# Mutating a nanobody against an ADP-ribosylglycohydrolase family protein

The target is an ADP-ribosylglycohydrolase family protein from Neisseriaceae.

Target sequence: MNIPQTQNEDYGFFGTVALHHDEPQELWNAAVLGIAAATGESLEDAALFLDTRHGRHFADDVVGGLLNGLDGRAAVAAAVDRWLDWSFGKELARETGLPAGTPYLHGLVVVVAACH

Starting nanobody, numbered sequentially along the chain: QVQLVESGGGSVQAGGSLRLSCAASGTTSSIYQFGWFRQAPGKEREGVAALKVRNGTTYYADSVKGRFTVSLDNAKNTVYLQMNSLKPEDTALYYCAAAAVRLGGKRFFEPTIYWGQGTQVTVSA

This is the structural model for those sequences.
Amino acid sequence: MNIPQTQNEDYGFFGTVALHHDEPQELWNAAVLGIAAATGESLEDAALFLDTRHGRHFADDVVGGLLNGLDGRAAVAAAVDRWLDWSFGKELARETGLPAGTPYLHGLVVVVAACH
Amino acid sequence: QVQLVESGGGSVQAGGSLRLSCAASGTTSSIYQFGWFRQAPGKEREGVAALKVRNGTTYYADSVKGRFTVSLDNAKNTVYLQMNSLKPEDTALYYCAAAAVRLGGKRFFEPTIYWGQGTQVTVSA
Repeated sequence: MNIPQTQNEDYGFFGTVALHHDEPQELWNAAVLGIAAATGESLEDAALFLDTRHGRHFADDVVGGLLNGLDGRAAVAAAVDRWLDWSFGKELARETGLPAGTPYLHGLVVVVAACH
Repeated sequence: QVQLVESGGGSVQAGGSLRLSCAASGTTSSIYQFGWFRQAPGKEREGVAALKVRNGTTYYADSVKGRFTVSLDNAKNTVYLQMNSLKPEDTALYYCAAAAVRLGGKRFFEPTIYWGQGTQVTVSA
């Protein structure tokens, strides 16, 4: 399997994790695979996402996981799950009118009010 | 587009069991999570249980933990809710939901939630 490479090592996901981890290629590979699997998109599309400013924000969550003691693969997996859960919770709140801070289910419940 | 069809609702006495089914059809390959919600008269809709497709992780509301079990048959694209030790307060209209997330213009996550029509569960004292 050929994992698409970053188009800009100084920007987006790659540039951000390179400041905080000595194996940024490992994190890039895990992120491309993780996002493609989570979204059903191609590896190329996941890599393009990671090269944007949104990829930089995704990398910030990965770095947060590393600072909390997760290894690189676990930090990437946790960031994917957080982004899926946050995106879904935000859409769920929009569609249903459920109040913020109703923590019934990860990924199906609006994030607690202080997060915005 | 994804379509969800629930079945298995009905009336049961307290302490009884029911199994709900939710069959998914259409473009189901993008579904990352299934969930069960319920809404009782005069109350807001609440989450009951959820299952992540990628790794099988399950989540439960505190009020049903230990009594309800969510599961998925990938071959049939059907999610189940096994409800044991039912109580009158479990009486509600139960909804199946499916969450899909895509890359919007290759720049950000774009969620979509699909809902079923609901199936009634009534638990008598």

All structures and binding effects described here are computed predictions, and none has been measured.

## Variant 1: Pro111 to Ala

Pro111, in the binder's CDR3 loop, rests against target Ser87 and Glu91. Once Ala is in its place, predicted affinity is higher, and this variant becomes the working design.

Ala111 keeps the Ser87 contact and gives up Glu91, while binder Phe109 gains a contact with target Thr39. A small residue without proline's backbone constraint may let the loop settle more closely.

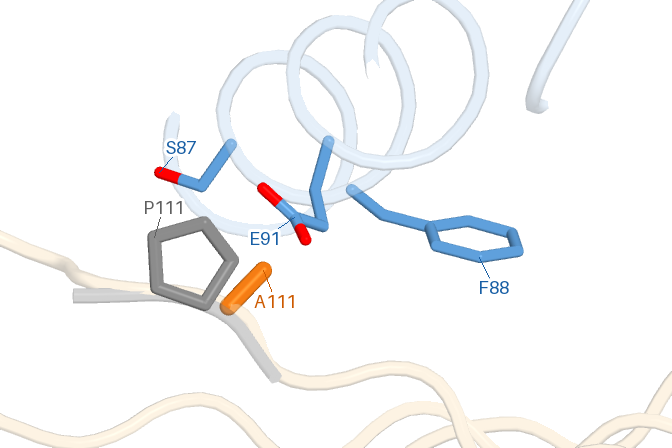
Pro111 to Ala, with the old side chain in gray, the new one in orange, and target Ser87, Phe88 and Glu91 in blue. The close-ups each come from a single predicted structure, whose polar contacts are dashed; the text counts only contacts that most of the models share.

## Variant 2: Arg102 to Glu and Leu103 to Val

In CDR3, Arg102 only grazes target Thr39 and Glu41. Its neighbor Leu103 lies against target Ile35, Glu41, Asp45 and Phe49, with a backbone hydrogen bond to Glu41. Under the two mutations, computed affinity goes down sharply.

The binder cannot be placed reliably. Glu102 may be repelled by the nearby target acids, and Val103 may be too short for the leucine's site, but the effects cannot be separated.

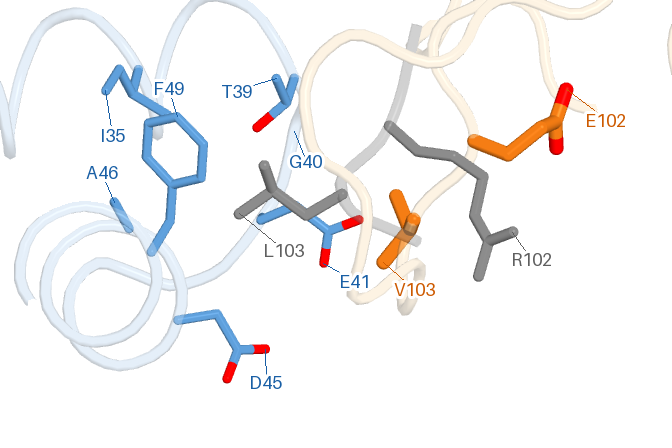
Arg102 to Glu and Leu103 to Val, laid onto the earlier design's pose, near target Ile35, Thr39, Glu41, Asp45 and Phe49.

## Variant 3: Val101 to Ala

Val101 in CDR3 makes a hydrophobic contact with target Leu84. Should it be trimmed to Ala, recognition of the target is predicted to deteriorate, so Val stays.

Ala101 merely brushes target Ala38, Thr39 and Leu84. Binder Phe108 picks up target Trp86, but binder Arg107 loses its salt bridge to target Asp45. Valine probably both fits this space and helps position the rest of the loop.

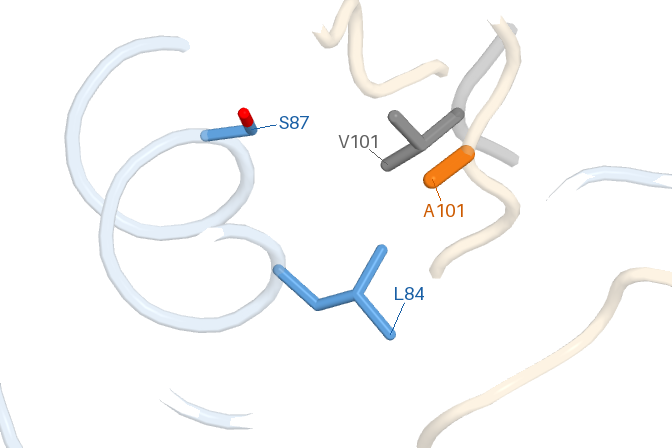
Val101 to Ala beside target Leu84 and Ser87.

## Variant 4: Lys52 to His

Lys52 in CDR2 forms a salt bridge with target Asp85. Should the binder carry His here, its affinity is expected to fall steeply, and the mutation is dropped.

No dependable model of the complex emerges. Histidine is shorter than lysine and mostly uncharged at neutral pH, so it is probably a poor partner for this acidic patch.

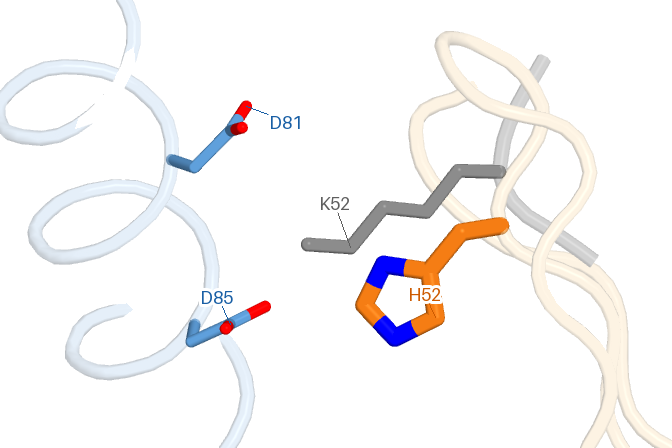
Lys52 to His near target Asp81 and Asp85.

## Variant 5: Ile113 to Tyr

Ile113 in CDR3 nestles among target Phe88, Glu91 and Leu92. With Tyr in place, the binder is predicted to bind far worse, and Ile is kept.

The variant has no well-defined binding position. A long aromatic side chain with a polar tip may not match the helical surface that isoleucine fits.

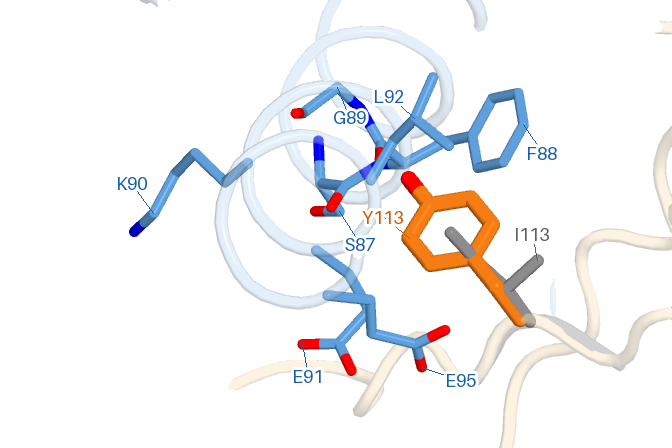
Ile113 to Tyr, overlaid on the earlier design's pose, with target residues including Phe88, Glu91, Leu92 and Glu95.

## Variant 6: Phe108 to Ser and Ala111 to Lys

In CDR3, Phe108 leans on target His54 and Ala111 on target Ser87. Once both mutations are in the sequence, modelled affinity is much lower, and neither is carried forward.

The complex is too uncertain to show new contacts. Serine removes a ring from beside His54, and lysine may crowd the helix at Ser87; either or both could be responsible.

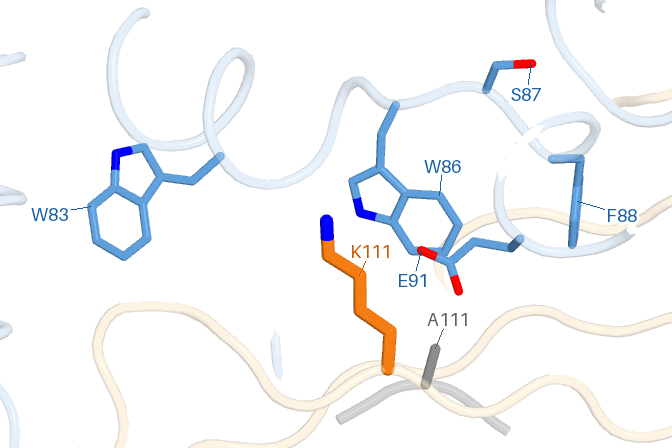
Ala111 to Lys near target Trp83, Trp86, Ser87, Phe88 and Glu91.

## Variant 7: Arg107 to Tyr and Ala111 to His

Arg107 in CDR3 forms a salt bridge with target Asp45 and lies along target Phe49 and Thr52, while binder Ala111 touches target Ser87. Under this pair of mutations, predicted affinity drops a long way, and the working design stands.

The binder finds no convincing position. Tyrosine cannot replace arginine's charge, and histidine needs more room than alanine, so both are plausible causes.

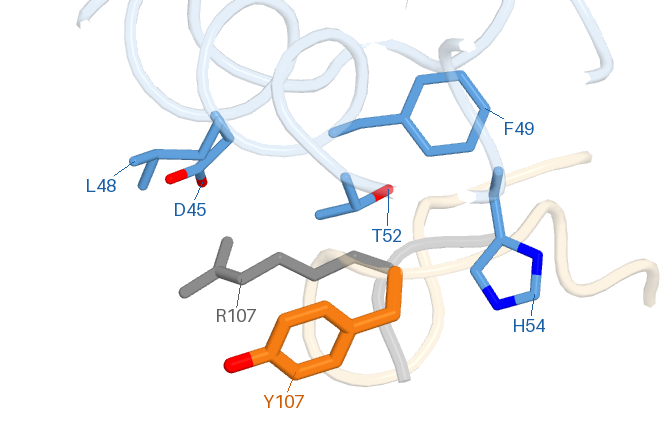
Arg107 to Tyr with target Asp45, Leu48, Phe49, Thr52 and His54.

## Variant 8: Ile113 to Val

Binder Ile113 contacts target Phe88, Glu91 and Leu92, and valine is one carbon shorter. Should this mutation be made, recognition is expected to deteriorate severely, so Ile remains.

There is no reliable structure to explain so large an effect. Since both Tyr and Val fare badly, the site appears to need a close match in size and shape.

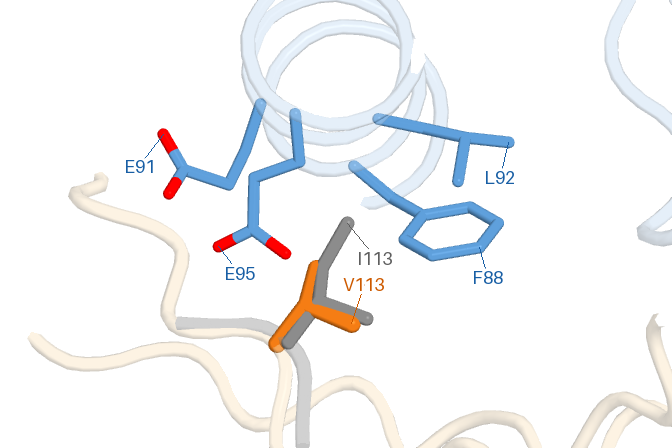
Ile113 to Val against target Phe88, Glu91, Leu92 and Glu95.

## Variant 9: Leu103 to Trp and Arg107 to Ile

Binder Leu103 and Arg107 both meet target Asp45 and Phe49, with the leucine also reaching target Ile35 and Glu41. Should the binder carry both mutations, its computed affinity will fall greatly, and they are set aside.

How this variant would sit is unresolved. Tryptophan may overfill the leucine's site, and isoleucine cannot form a salt bridge, but their shares of the loss are unknown.

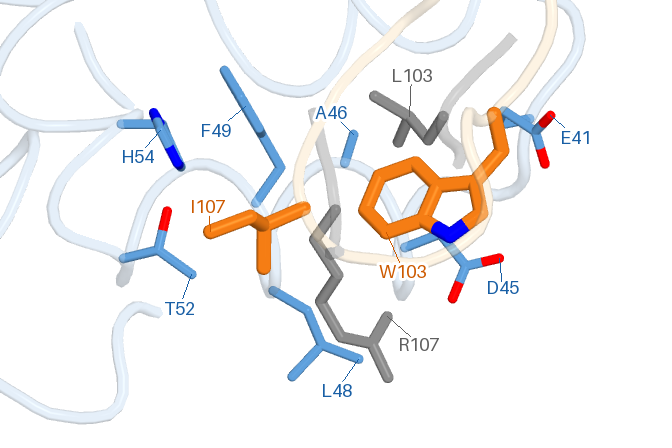
Leu103 to Trp and Arg107 to Ile near target Glu41, Asp45, Leu48, Phe49 and Thr52.

## Variant 10: Arg107 to Lys and Phe109 to Asp

Binder Arg107 pairs with target Asp45, and Phe109 in CDR3 sits among target Ile35, Thr39, Phe49, Trp83 and Leu84. With Lys and Asp in place, the binder is predicted to bind much more weakly, and neither is adopted.

No trustworthy complex results. Lysine preserves the positive charge, so putting aspartate into a largely hydrophobic pocket seems the likelier problem, though this variant does not isolate it.

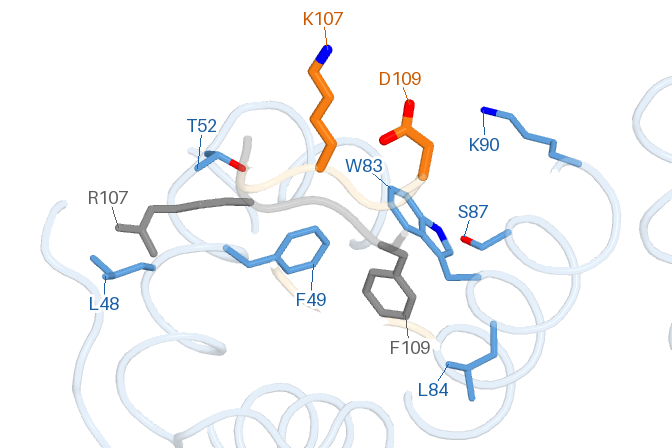
Arg107 to Lys and Phe109 to Asp, laid onto the earlier design's pose, near target Leu48, Phe49, Thr52, Trp83 and Leu84.

## Variant 11: Arg107 to Ser

Binder Arg107, which reaches target Asp45, Phe49 and Thr52, now changes alone. Once Ser is in the sequence, predicted affinity is lower, and Arg is retained.

Ser107 makes no persistent contact with the target. Arginine's length and charge both seem useful, although the binder can still be placed without them.

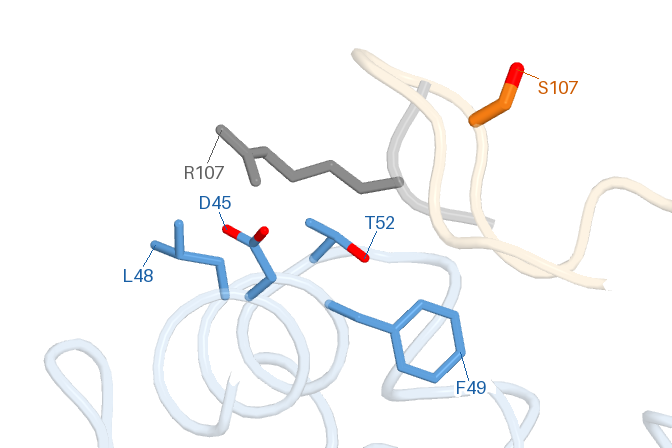
Arg107 to Ser near target Asp45, Leu48, Phe49 and Thr52.

## Variant 12: Phe109 to Gln

Binder Phe109 fills the pocket lined by target Ile35, Thr39, Phe49, Trp83 and Leu84. Under the mutation to Gln, modelled affinity goes down steeply, so Phe stays.

The binding geometry becomes uncertain. A flexible, polar amide probably cannot replace the ring's broad hydrophobic surface, and it is costly to bury without hydrogen-bond partners.

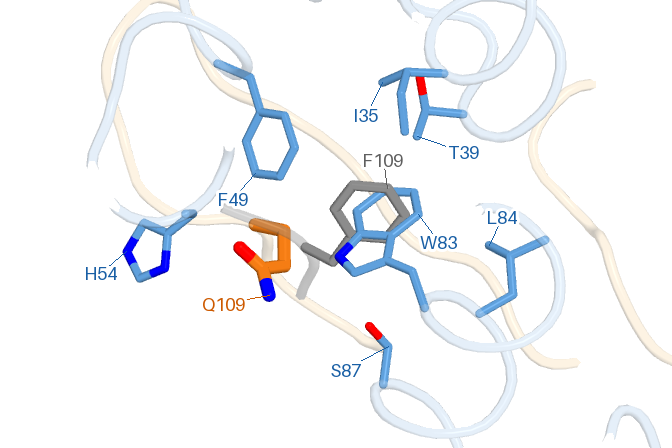
Phe109 to Gln among target Ile35, Thr39, Phe49, Trp83 and Leu84.

## Variant 13: Gln33 to Arg and Ala111 to Lys

Gln33 in CDR1 has only glancing contact with target Asp85, Phe88 and Leu108, and binder Ala111 rests on target Ser87. Should both mutations be made, recognition is predicted to deteriorate greatly, and the working design is unchanged.

New contacts cannot be assigned. Both variants containing Lys111 fare badly, which casts suspicion on it, but the effect of Arg33 alone is unknown.

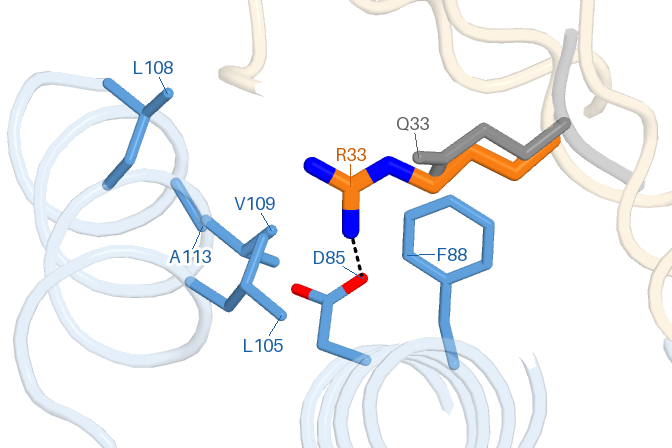
Gln33 to Arg near target Asp85, Phe88, Leu105 and Leu108.

## Variant 14: Ala50 to Arg and Phe108 to Glu

Ala50 in CDR2 just reaches target Leu105, and Phe108 in CDR3 lies against target His54. Should the binder carry both mutations, its affinity is expected to rise substantially. This variant becomes the working design, with Ala111 retained.

Arg50 forms a salt bridge with target Asp85, joining binder Lys52 at the acidic patch. Glu108 stays against target His54 and adds a hydrogen bond to it. Both new polar interactions plausibly help, but neither mutation is tested alone.

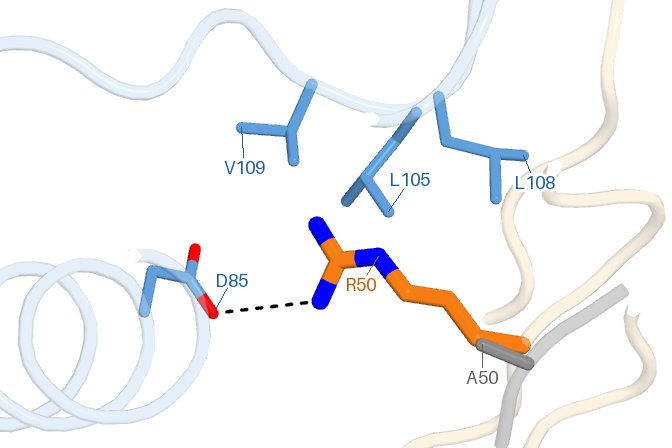
Ala50 to Arg with target Asp85, Leu105, Leu108 and Val109.

## Variant 15: Val101 to Leu

Binder Val101 still touches target Leu84. With Leu in its place, predicted binding is far weaker, and the mutation is discarded.

The model does not settle on a credible arrangement. Alanine also loses ground here, which suggests that valine's size and branching matter as well as its hydrophobicity.

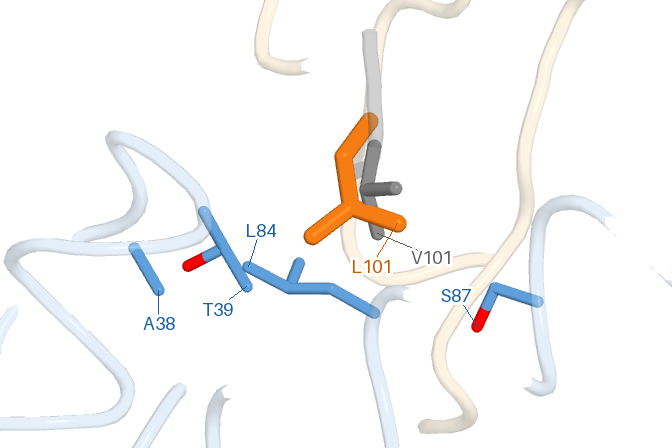
Val101 to Leu near target Ala38, Thr39, Leu84 and Ser87.

## Variant 16: Phe109 to Leu

Binder Phe109 spans the pocket from target Ile35, Thr39 and Phe49 to target Trp83 and Leu84. Once Leu is in the sequence, computed affinity is much lower, so the ring is kept.

Of those partners, Leu109 holds only Trp83. Together with the Gln result, this suggests that the pocket needs the reach and flat shape of phenylalanine.

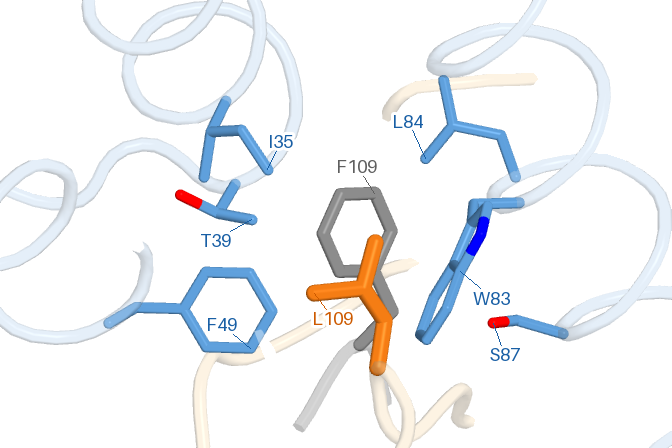
Phe109 to Leu among target Ile35, Thr39, Phe49, Trp83 and Leu84.

## Variant 17: Ala111 to His

Binder Ala111 sits against target Ser87, and this time His is introduced alone. Under this mutation, predicted affinity goes down sharply, and Ala stays.

The binder's placement is unreliable. Histidine is enough to cause a large loss here, and every variant with His or Lys at this position fares badly, so space beside the target helix is probably tight.

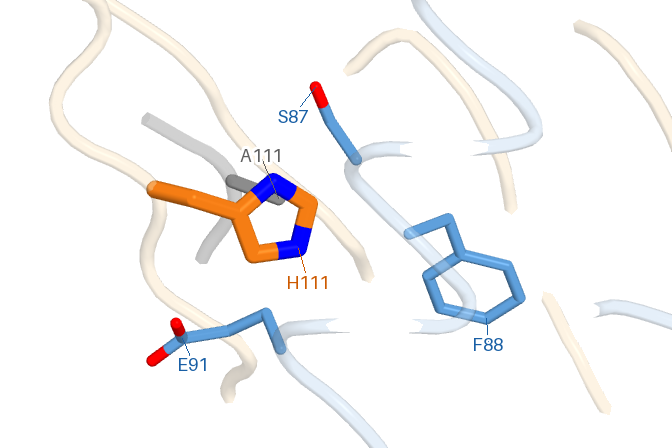
Ala111 to His beside target Ser87, Phe88 and Glu91.

## Variant 18: Ser30 to Arg and Glu110 to Tyr

Neither Ser30 in CDR1 nor Glu110 in CDR3 has a lasting contact with the target. Should both be mutated, recognition is expected to deteriorate severely, and the pair is not taken up.

Arg30 lies against target Thr39 and Gly40 and hydrogen-bonds to the Thr39 backbone, while Tyr110 finds no consistent partner. These contacts do not explain the loss. The binder also shifts on the target, which may disturb its fit elsewhere.

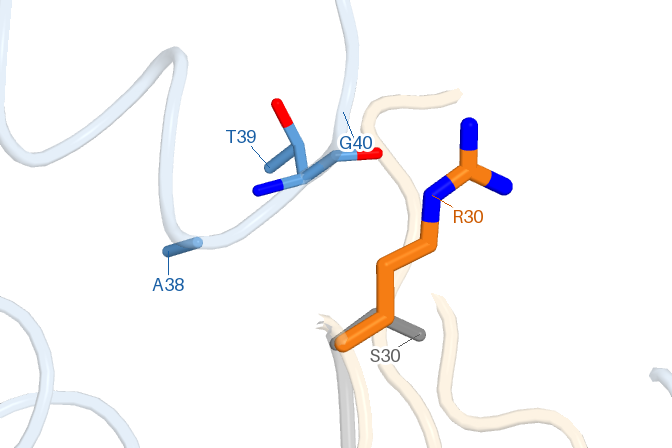
Ser30 to Arg, with the old binder laid onto the new pose, near target Ala38, Thr39 and Gly40.

## The final design and what the target wants

The best design is variant 14, which carries Ala50 to Arg, Phe108 to Glu and Pro111 to Ala. It is predicted to bind far better than the starting nanobody, with moderate confidence in the modelled interface.

Final sequence: QVQLVESGGGSVQAGGSLRLSCAASGTTSSIYQFGWFRQAPGKEREGVARLKVRNGTTYYADSVKGRFTVSLDNAKNTVYLQMNSLKPEDTALYYCAAAAVRLGGKREFEATIYWGQGTQVTVSA

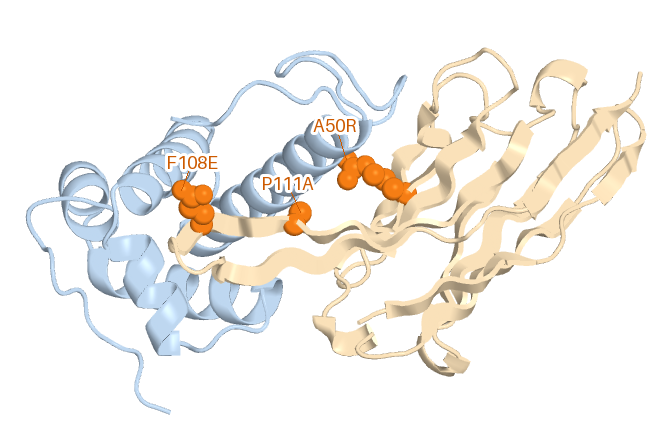
The final complex, with the target in pale blue, the binder in pale orange, and the side chains that differ from the start as orange spheres.

The predictions favor a closely fitted hydrophobic core in CDR3. Binder Phe109 fills the pocket around target Phe49 and Trp83, binder Val101 meets target Leu84, and binder Ile113 fits against target Phe88 and Leu92. Binder Leu103, beside target Ile35 and Phe49, also looks worth keeping, though it changes only in paired mutations. Framework Phe37 and Trp115 add contacts with target Leu92 but are untested.

Around that core, the predictions favor complementary polar groups. Positive Arg50 and Lys52 on the binder pair with target Asp85, and Lys52 also reaches target Asp81. Binder Glu108 hydrogen-bonds to target His54. A long arginine is preferred to serine at binder position 107, where the final model has it lying along target Leu48 and Thr52.

Binder position 111 does best with a small alanine. The predictions disfavor bulk there, the loss of the charge at Lys52, and polar or smaller replacements for Phe109. They also disfavor resizing Val101 or Ile113, where a difference of a single carbon can bring a large predicted loss of affinity.